# Substitutions in a nanobody designed against a rhodanese-related sulfurtransferase

Target, a rhodanese-related sulfurtransferase: MDGEISPSEVESLLETAEAPRIVDIRSPAAFRRGHIPGSENIPFDELPQRVESLAEADRIVTVCPHGQASVQAARLIGSYEGTDTARVESMHGGLTEWDGEFDTETTDATEGPDAPF

Starting nanobody, numbered sequentially: EVQLVESGGGLVQPGRSLTLSCAASGFTVSDSFMGWYRQAPGKQRELVAAITSGGTMYADSVKGRFTISRDNAKNSIYLQMNSLRPEDTALYYCAKFQLKYDEYGNIDVYVYWGQGTQVTVSS

All structures and effects on binding were computed, and none was measured.

## CDR1 and its neighbouring loops

Design 1 combined F33Y, Y104N and D108E. Binder Phe33 had rested on target Phe44, Asp45, Pro48 and Leu76, Tyr104 had contacted target Arg33, and Asp108 had grazed target Ala69. The model rated this design far less likely to bind than the starting nanobody, which remained the incumbent. No reliable pose emerged to show why.

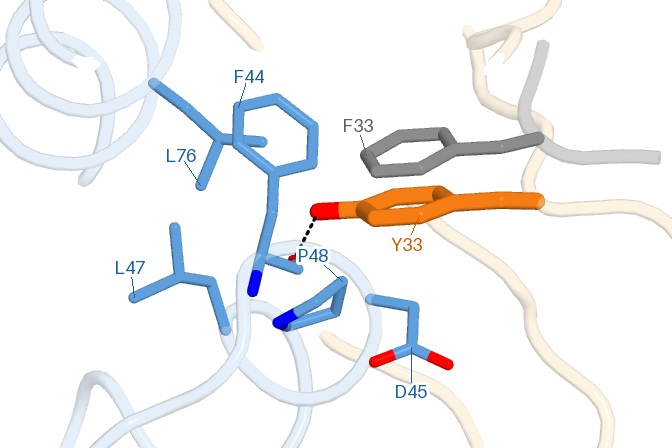
F33Y (old side chain gray, new orange) beside target Phe44, Asp45, Pro48 and Leu76 (blue). Each close-up shows one of several predicted models, with close polar atoms joined by dashes; the text goes by what most predictions agree on, which may be fewer bonds.

Design 2 carried Y104F, V109T and V111A, whose original residues had touched target Arg33, Phe44 with Ala69, and Gln72, respectively. Predicted binding became far less likely, and the pose was uncertain. Reduced hydrophobic surface at the two valine positions may have contributed.

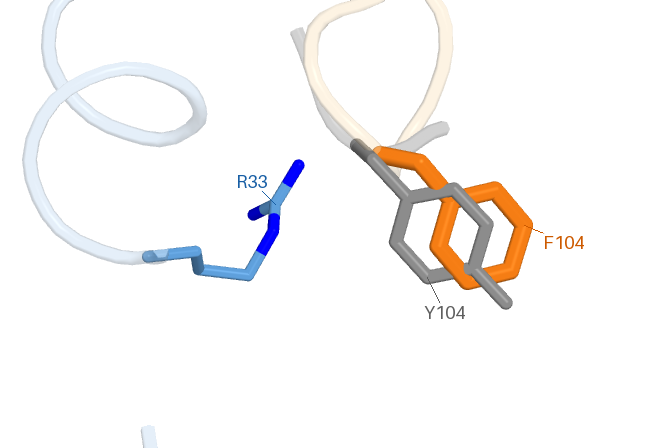
Y104F beside target Arg33.

In design 3, F33I accompanied M57Q and L99R. Binder Met57 had covered target Pro48, Val51, Leu76 and Tyr80, while Leu99 had shared target Phe44 and Asp45 with Phe33. The model found binding far less likely and could not place the nanobody reliably. Polar side chains may have suited these largely nonpolar surfaces poorly.

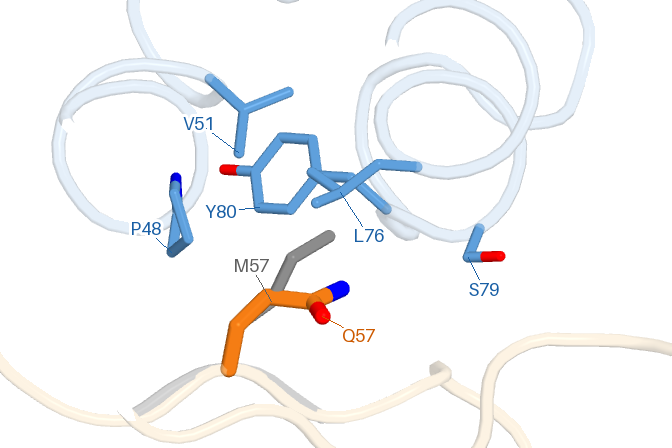
M57Q, laid onto the earlier pose, near target Pro48, Val51, Leu76 and Tyr80.

Design 4 joined F33I to G54D and V111L. Binder Gly54 had brushed target Gln49, and Val111 had lain against target Gln72. This design was also far less likely to bind, by the model. Its pose was unresolved, although loss of the Phe33 ring was a plausible cost.

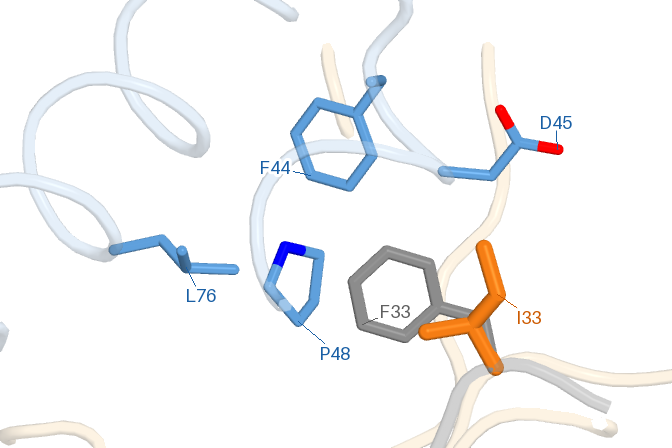
F33I, laid onto the earlier pose, near target Phe44, Asp45, Pro48 and Leu76.

## CDR3 and the target's loops

Design 5 introduced L99I, E103P and N106D. The original residues had, respectively, contacted target Phe44 and Asp45, skimmed Arg33, and rested on Pro65. The model judged it more likely to bind, and it became the incumbent. Ile99 kept both partners, Pro103 had no persistent contact, and Asp106 added a hydrogen bond to target His66. That bond, or a loop stiffened by proline, may have helped, but neither was tested alone.

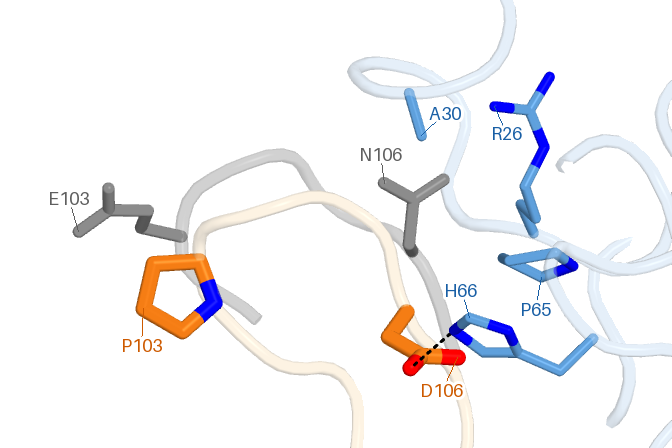
N106D and E103P with target Arg26, Ala30, Pro65 and His66.

Design 6 made M57G, F97L and I99V. Binder Met57 had touched target Pro48, Val51 and Tyr80, while Phe97 and Ile99 had met target Phe44. The predicted likelihood of binding fell sharply. Gly57 only grazed target Tyr80, and Val99 lost target Asp45, although both Phe44 contacts survived. The smaller side chains probably left the interface underfilled.

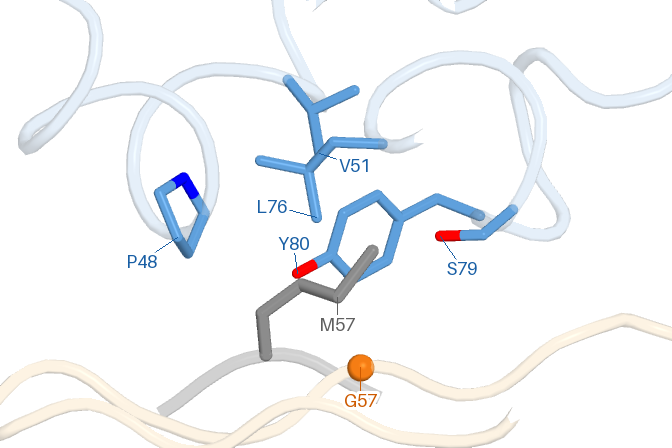
M57G facing target Pro48, Val51, Leu76 and Tyr80.

Design 7 comprised Y101W, D106S and V109Y. Binder Tyr101 had hydrogen-bonded to target Asp45 and the Phe44 backbone, Asp106 had bonded to target His66, and Val109 had touched target Phe44, Ala69 and Gln72. Binding was far less likely in the model, with no dependable pose. Tryptophan lacks tyrosine's hydroxyl, and the added bulk may have crowded the site.

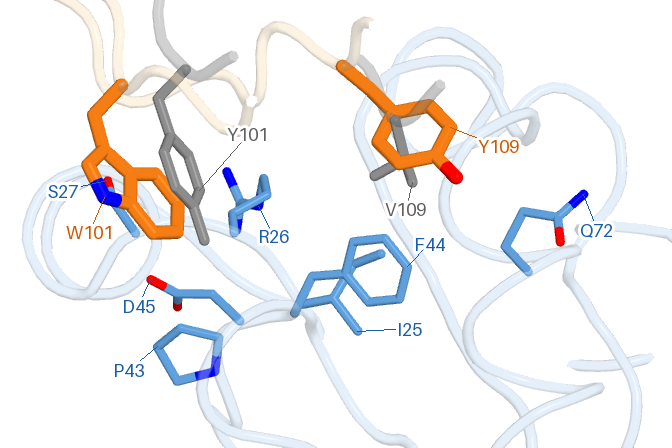
V109Y and Y101W near target Arg26, Ser27, Phe44, Asp45 and Gln72.

## CDR2 and CDR3 across the site

Design 8 brought together S53K, G54D and I107V. Binder Ser53 had lacked a steady partner, Gly54 had brushed target Gln49, and Ile107 had touched target Ile25 and Ala69. More likely to bind by the model, it replaced the incumbent. Lys53 stayed free, Asp54 lay against target Gln49, and Val107 retained target Ile25. Elsewhere, binder Ala59 and the Asp60 backbone engaged target Ser79, binder Gln44 bonded to target Arg75, and Asp60 escaped the like charge of target Glu81. A subtle reseating may explain the gain.

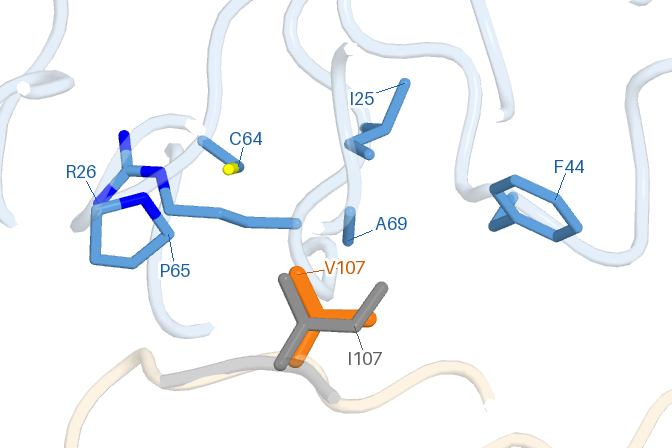
I107V among target Ile25, Phe44, Pro65 and Ala69.

Design 9 contained F33Y, Y58L and Y101E. Binder Phe33 had contacted target Phe44, Asp45 and Pro48, Tyr58 had skimmed target Tyr80, and Tyr101 had spanned target Arg26, Ser27, Pro43 and Asp45. The model considered binding far less likely. Tyr33 preserved its contacts, but Glu101 reached only target Ser27. Trading a hydrogen-bonding ring for a negative charge near target Asp45 was a likely cost.

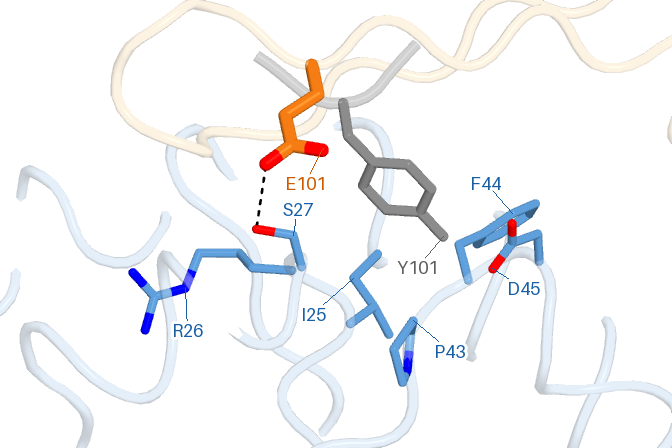
Y101E beside target Arg26, Ser27, Pro43 and Asp45.

In design 10, M57Y, D106H and V107M replaced residues that had touched the target's Pro48 patch, His66 and Ile25, respectively. It was less likely to bind, by the model. The pose shifted: Tyr57 lacked the contact with target Leu76, and His106 met target His66 without a hydrogen bond. Met107 reached further, to target Arg26, Pro65 and Ala69, apparently without offsetting those losses.

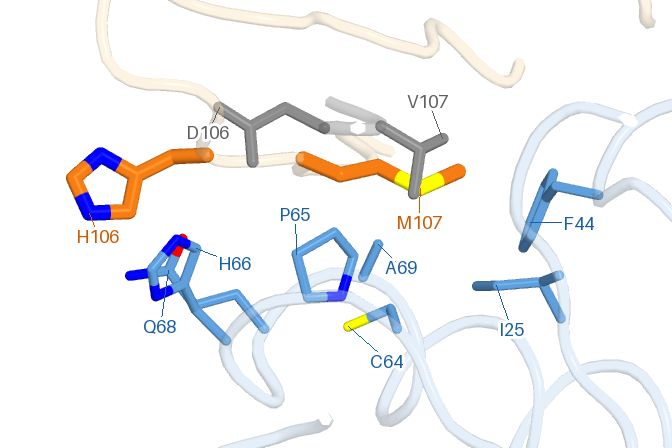
V107M and D106H near target Ile25, Pro65, His66 and Ala69.

Design 11 carried T52K, A59H and V107Y. Binder Thr52 had hydrogen-bonded to target Gln49, while Ala59 and Val107 had rested on target Ser79 and Ile25. Predicted binding was far less likely, and no clear pose formed. All three replacements were larger, suggesting crowding.

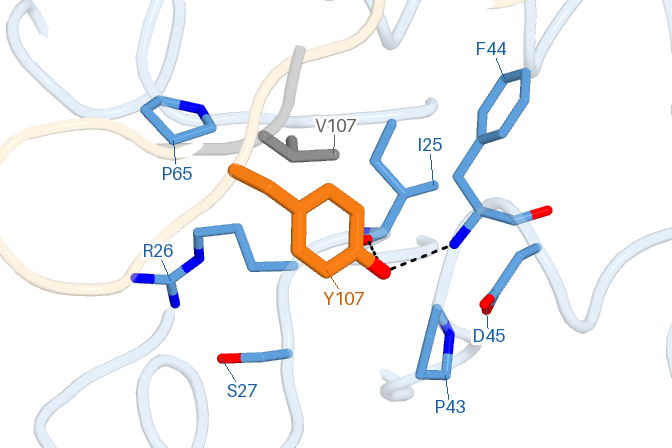
V107Y with target Ile25, Arg26, Phe44 and Pro65.

## The surface around target Phe44 and Asp45

Design 12 combined F33L, T56V and V109G. Binder Phe33 and Val109 had both touched target Phe44, and Thr56 had grazed target Pro48. The model rated it far less likely to bind and left its placement uncertain. Thinner packing around target Phe44 may have been responsible.

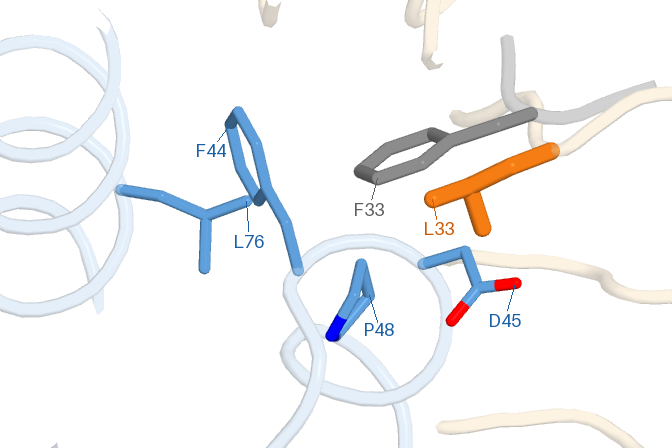
F33L facing target Phe44, Asp45, Pro48 and Leu76.

Design 13 applied F33Y, F97I and Y101L to aromatic residues that had each engaged target Phe44, through its backbone in the case of Tyr101. Binding again appeared far less likely in the model. No pose was trustworthy, but a leucine side chain could not have supplied tyrosine's hydrogen bonds.

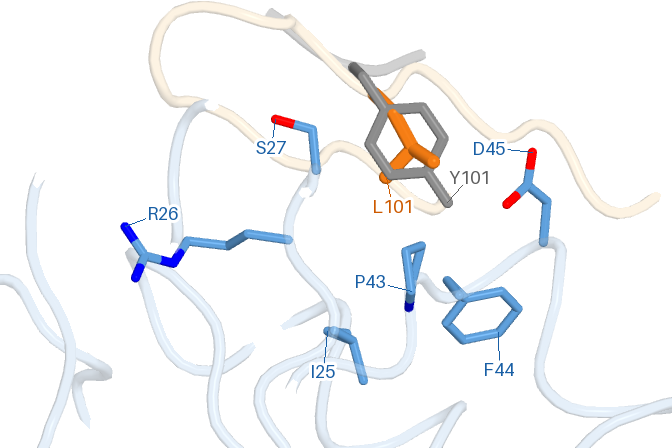
Y101L near target Ser27, Pro43, Phe44 and Asp45.

Design 14 introduced F33V, D54G and P103D. Binder Phe33 had covered target Phe44, Asp45 and Pro48, Asp54 had touched target Gln49, and the Pro103 backbone had bonded to target Arg33. The modelled chance of binding dropped steeply. Val33 kept only target Asp45, Gly54 scarcely reached target Gln49, and Asp103 had no stable partner. Each loss could have contributed.

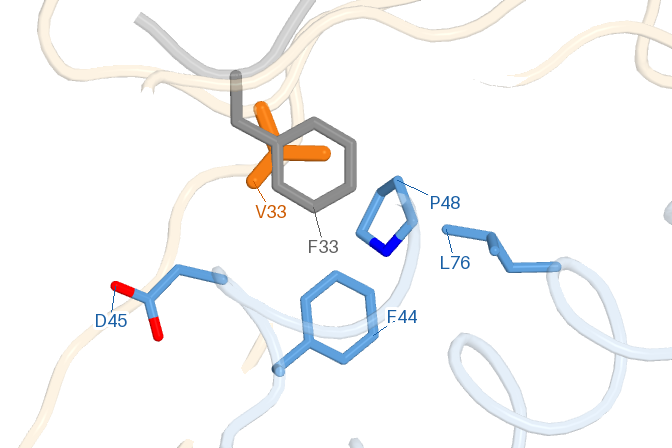
F33V beside target Phe44, Asp45, Pro48 and Leu76.

Design 15 made T52N, F97Y and I99L. Binder Thr52 had contacted target Pro48 and Gln49, and the other two residues had shared target Phe44. By the model, it was less likely to bind. Local contacts persisted, with Asn52 adding a bond to the target Asp45 backbone and Tyr97 reaching target Leu76. However, binder Asp60 now lay near target Glu81 and Asp84, where repulsion may have outweighed those additions.

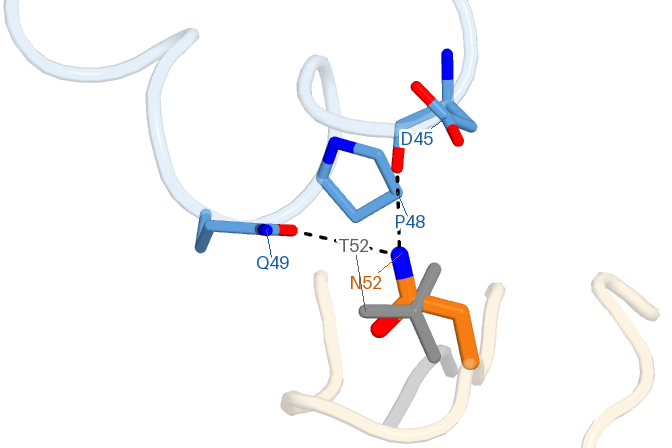
T52N with target Asp45, Pro48 and Gln49.

Design 16 comprised F33W, Y101I and P103Q. Binder Phe33 and Tyr101 had engaged target Phe44 and Asp45, and Pro103 had bonded to target Arg33. The model found binding far less likely and gave no settled pose. An oversized ring at position 33 or loss of the Tyr101 hydroxyl could have been the cause.

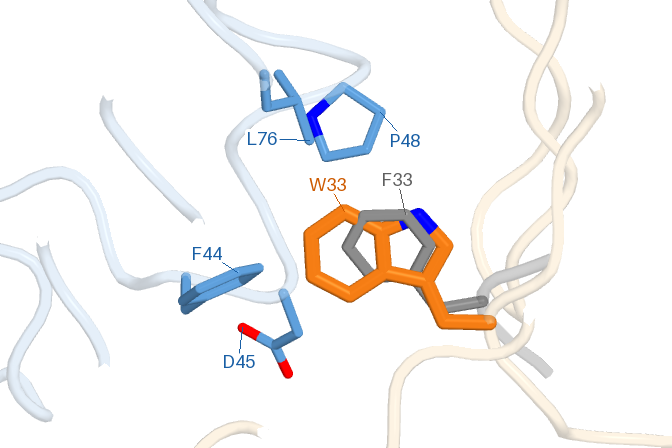
F33W near target Phe44, Asp45, Pro48 and Leu76.

## CDR2 beside target Pro48

Design 17 contained T56Y, K100S and V111I. Binder Thr56 and Val111 had lightly touched target Pro48 and Gln72, respectively, and Lys100 had lacked a steady partner. The model found it more likely to bind, making it the incumbent. The new residues remained just as peripheral, while binder Asp106 regained target Pro65 and binder Gln44 lost its bond to target Arg75. These contacts did not clearly explain the gain.

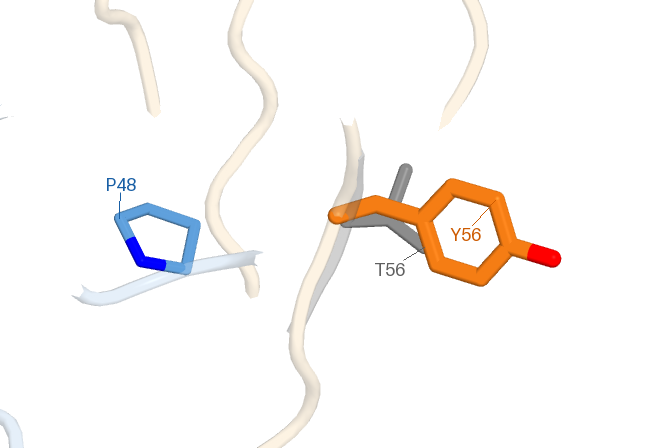
T56Y beside target Pro48.

Design 18 carried M57F, Q98D and V107L. Binder Met57 had covered target Pro48, Val51, Leu76 and Tyr80, Gln98 had made no lasting contact, and Val107 had touched target Ile25. Predicted binding became far less likely. Phe57 exchanged target Leu76 for Ser79, and Leu107 added target Ala69. Binder Leu47 and Ala59 lost target Ser79, and Asp60 approached target Glu81, suggesting that the rigid ring may have disturbed this edge.

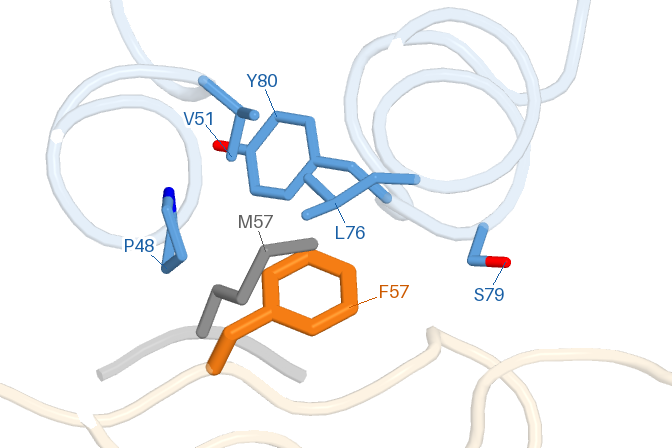
M57F facing target Pro48, Val51, Leu76, Ser79 and Tyr80.

## The whole interface

Design 17 was the best overall and, by the model, far more likely to bind than the starting nanobody. It carried S53K, G54D, T56Y, L99I, K100S, E103P, N106D, I107V and V111I.

Its sequence: EVQLVESGGGLVQPGRSLTLSCAASGFTVSDSFMGWYRQAPGKQRELVAAITKDGYMYADSVKGRFTISRDNAKNSIYLQMNSLRPEDTALYYCAKFQISYDPYGDVDVYIYWGQGTQVTVSS

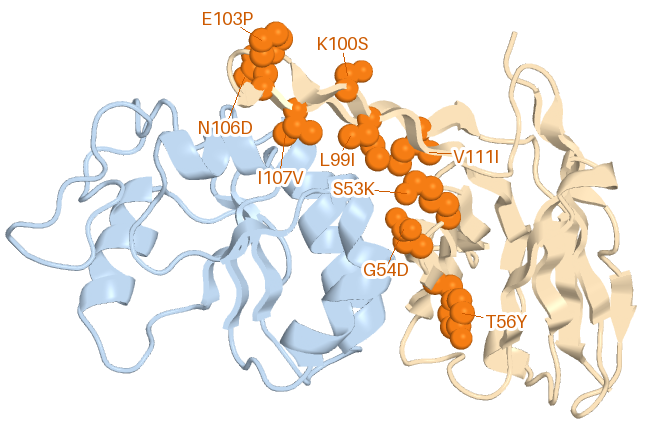
The final complex, with the target pale blue, the binder pale orange and side chains differing from the start as orange spheres.

Because substitutions always came in groups, preferences at single positions remained inferences. The predictions favored a hydrophobic cluster of binder Phe33, Phe97, Ile99 and Val109 around target Phe44, with binder Tyr101 hydrogen-bonding to target Asp45 and the adjacent backbone. They also favored flexible, nonpolar Met57 over target Pro48, Val51, Leu76 and Tyr80. Around this core, the preferred binder placed compact Val107 on target Ile25, small Ala59 on target Ser79, and the short polar side chains of Thr52 and Asp106 in hydrogen bonds with target Gln49 and His66.

The predictions disfavored every design that replaced binder Phe33, Met57, Phe97, Tyr101 or Val109, even conservatively. They also ran against enlarging Val107 and against poses that returned binder Asp60 to the negative charge of target Glu81. Extra local contacts were not enough when the fit elsewhere suffered.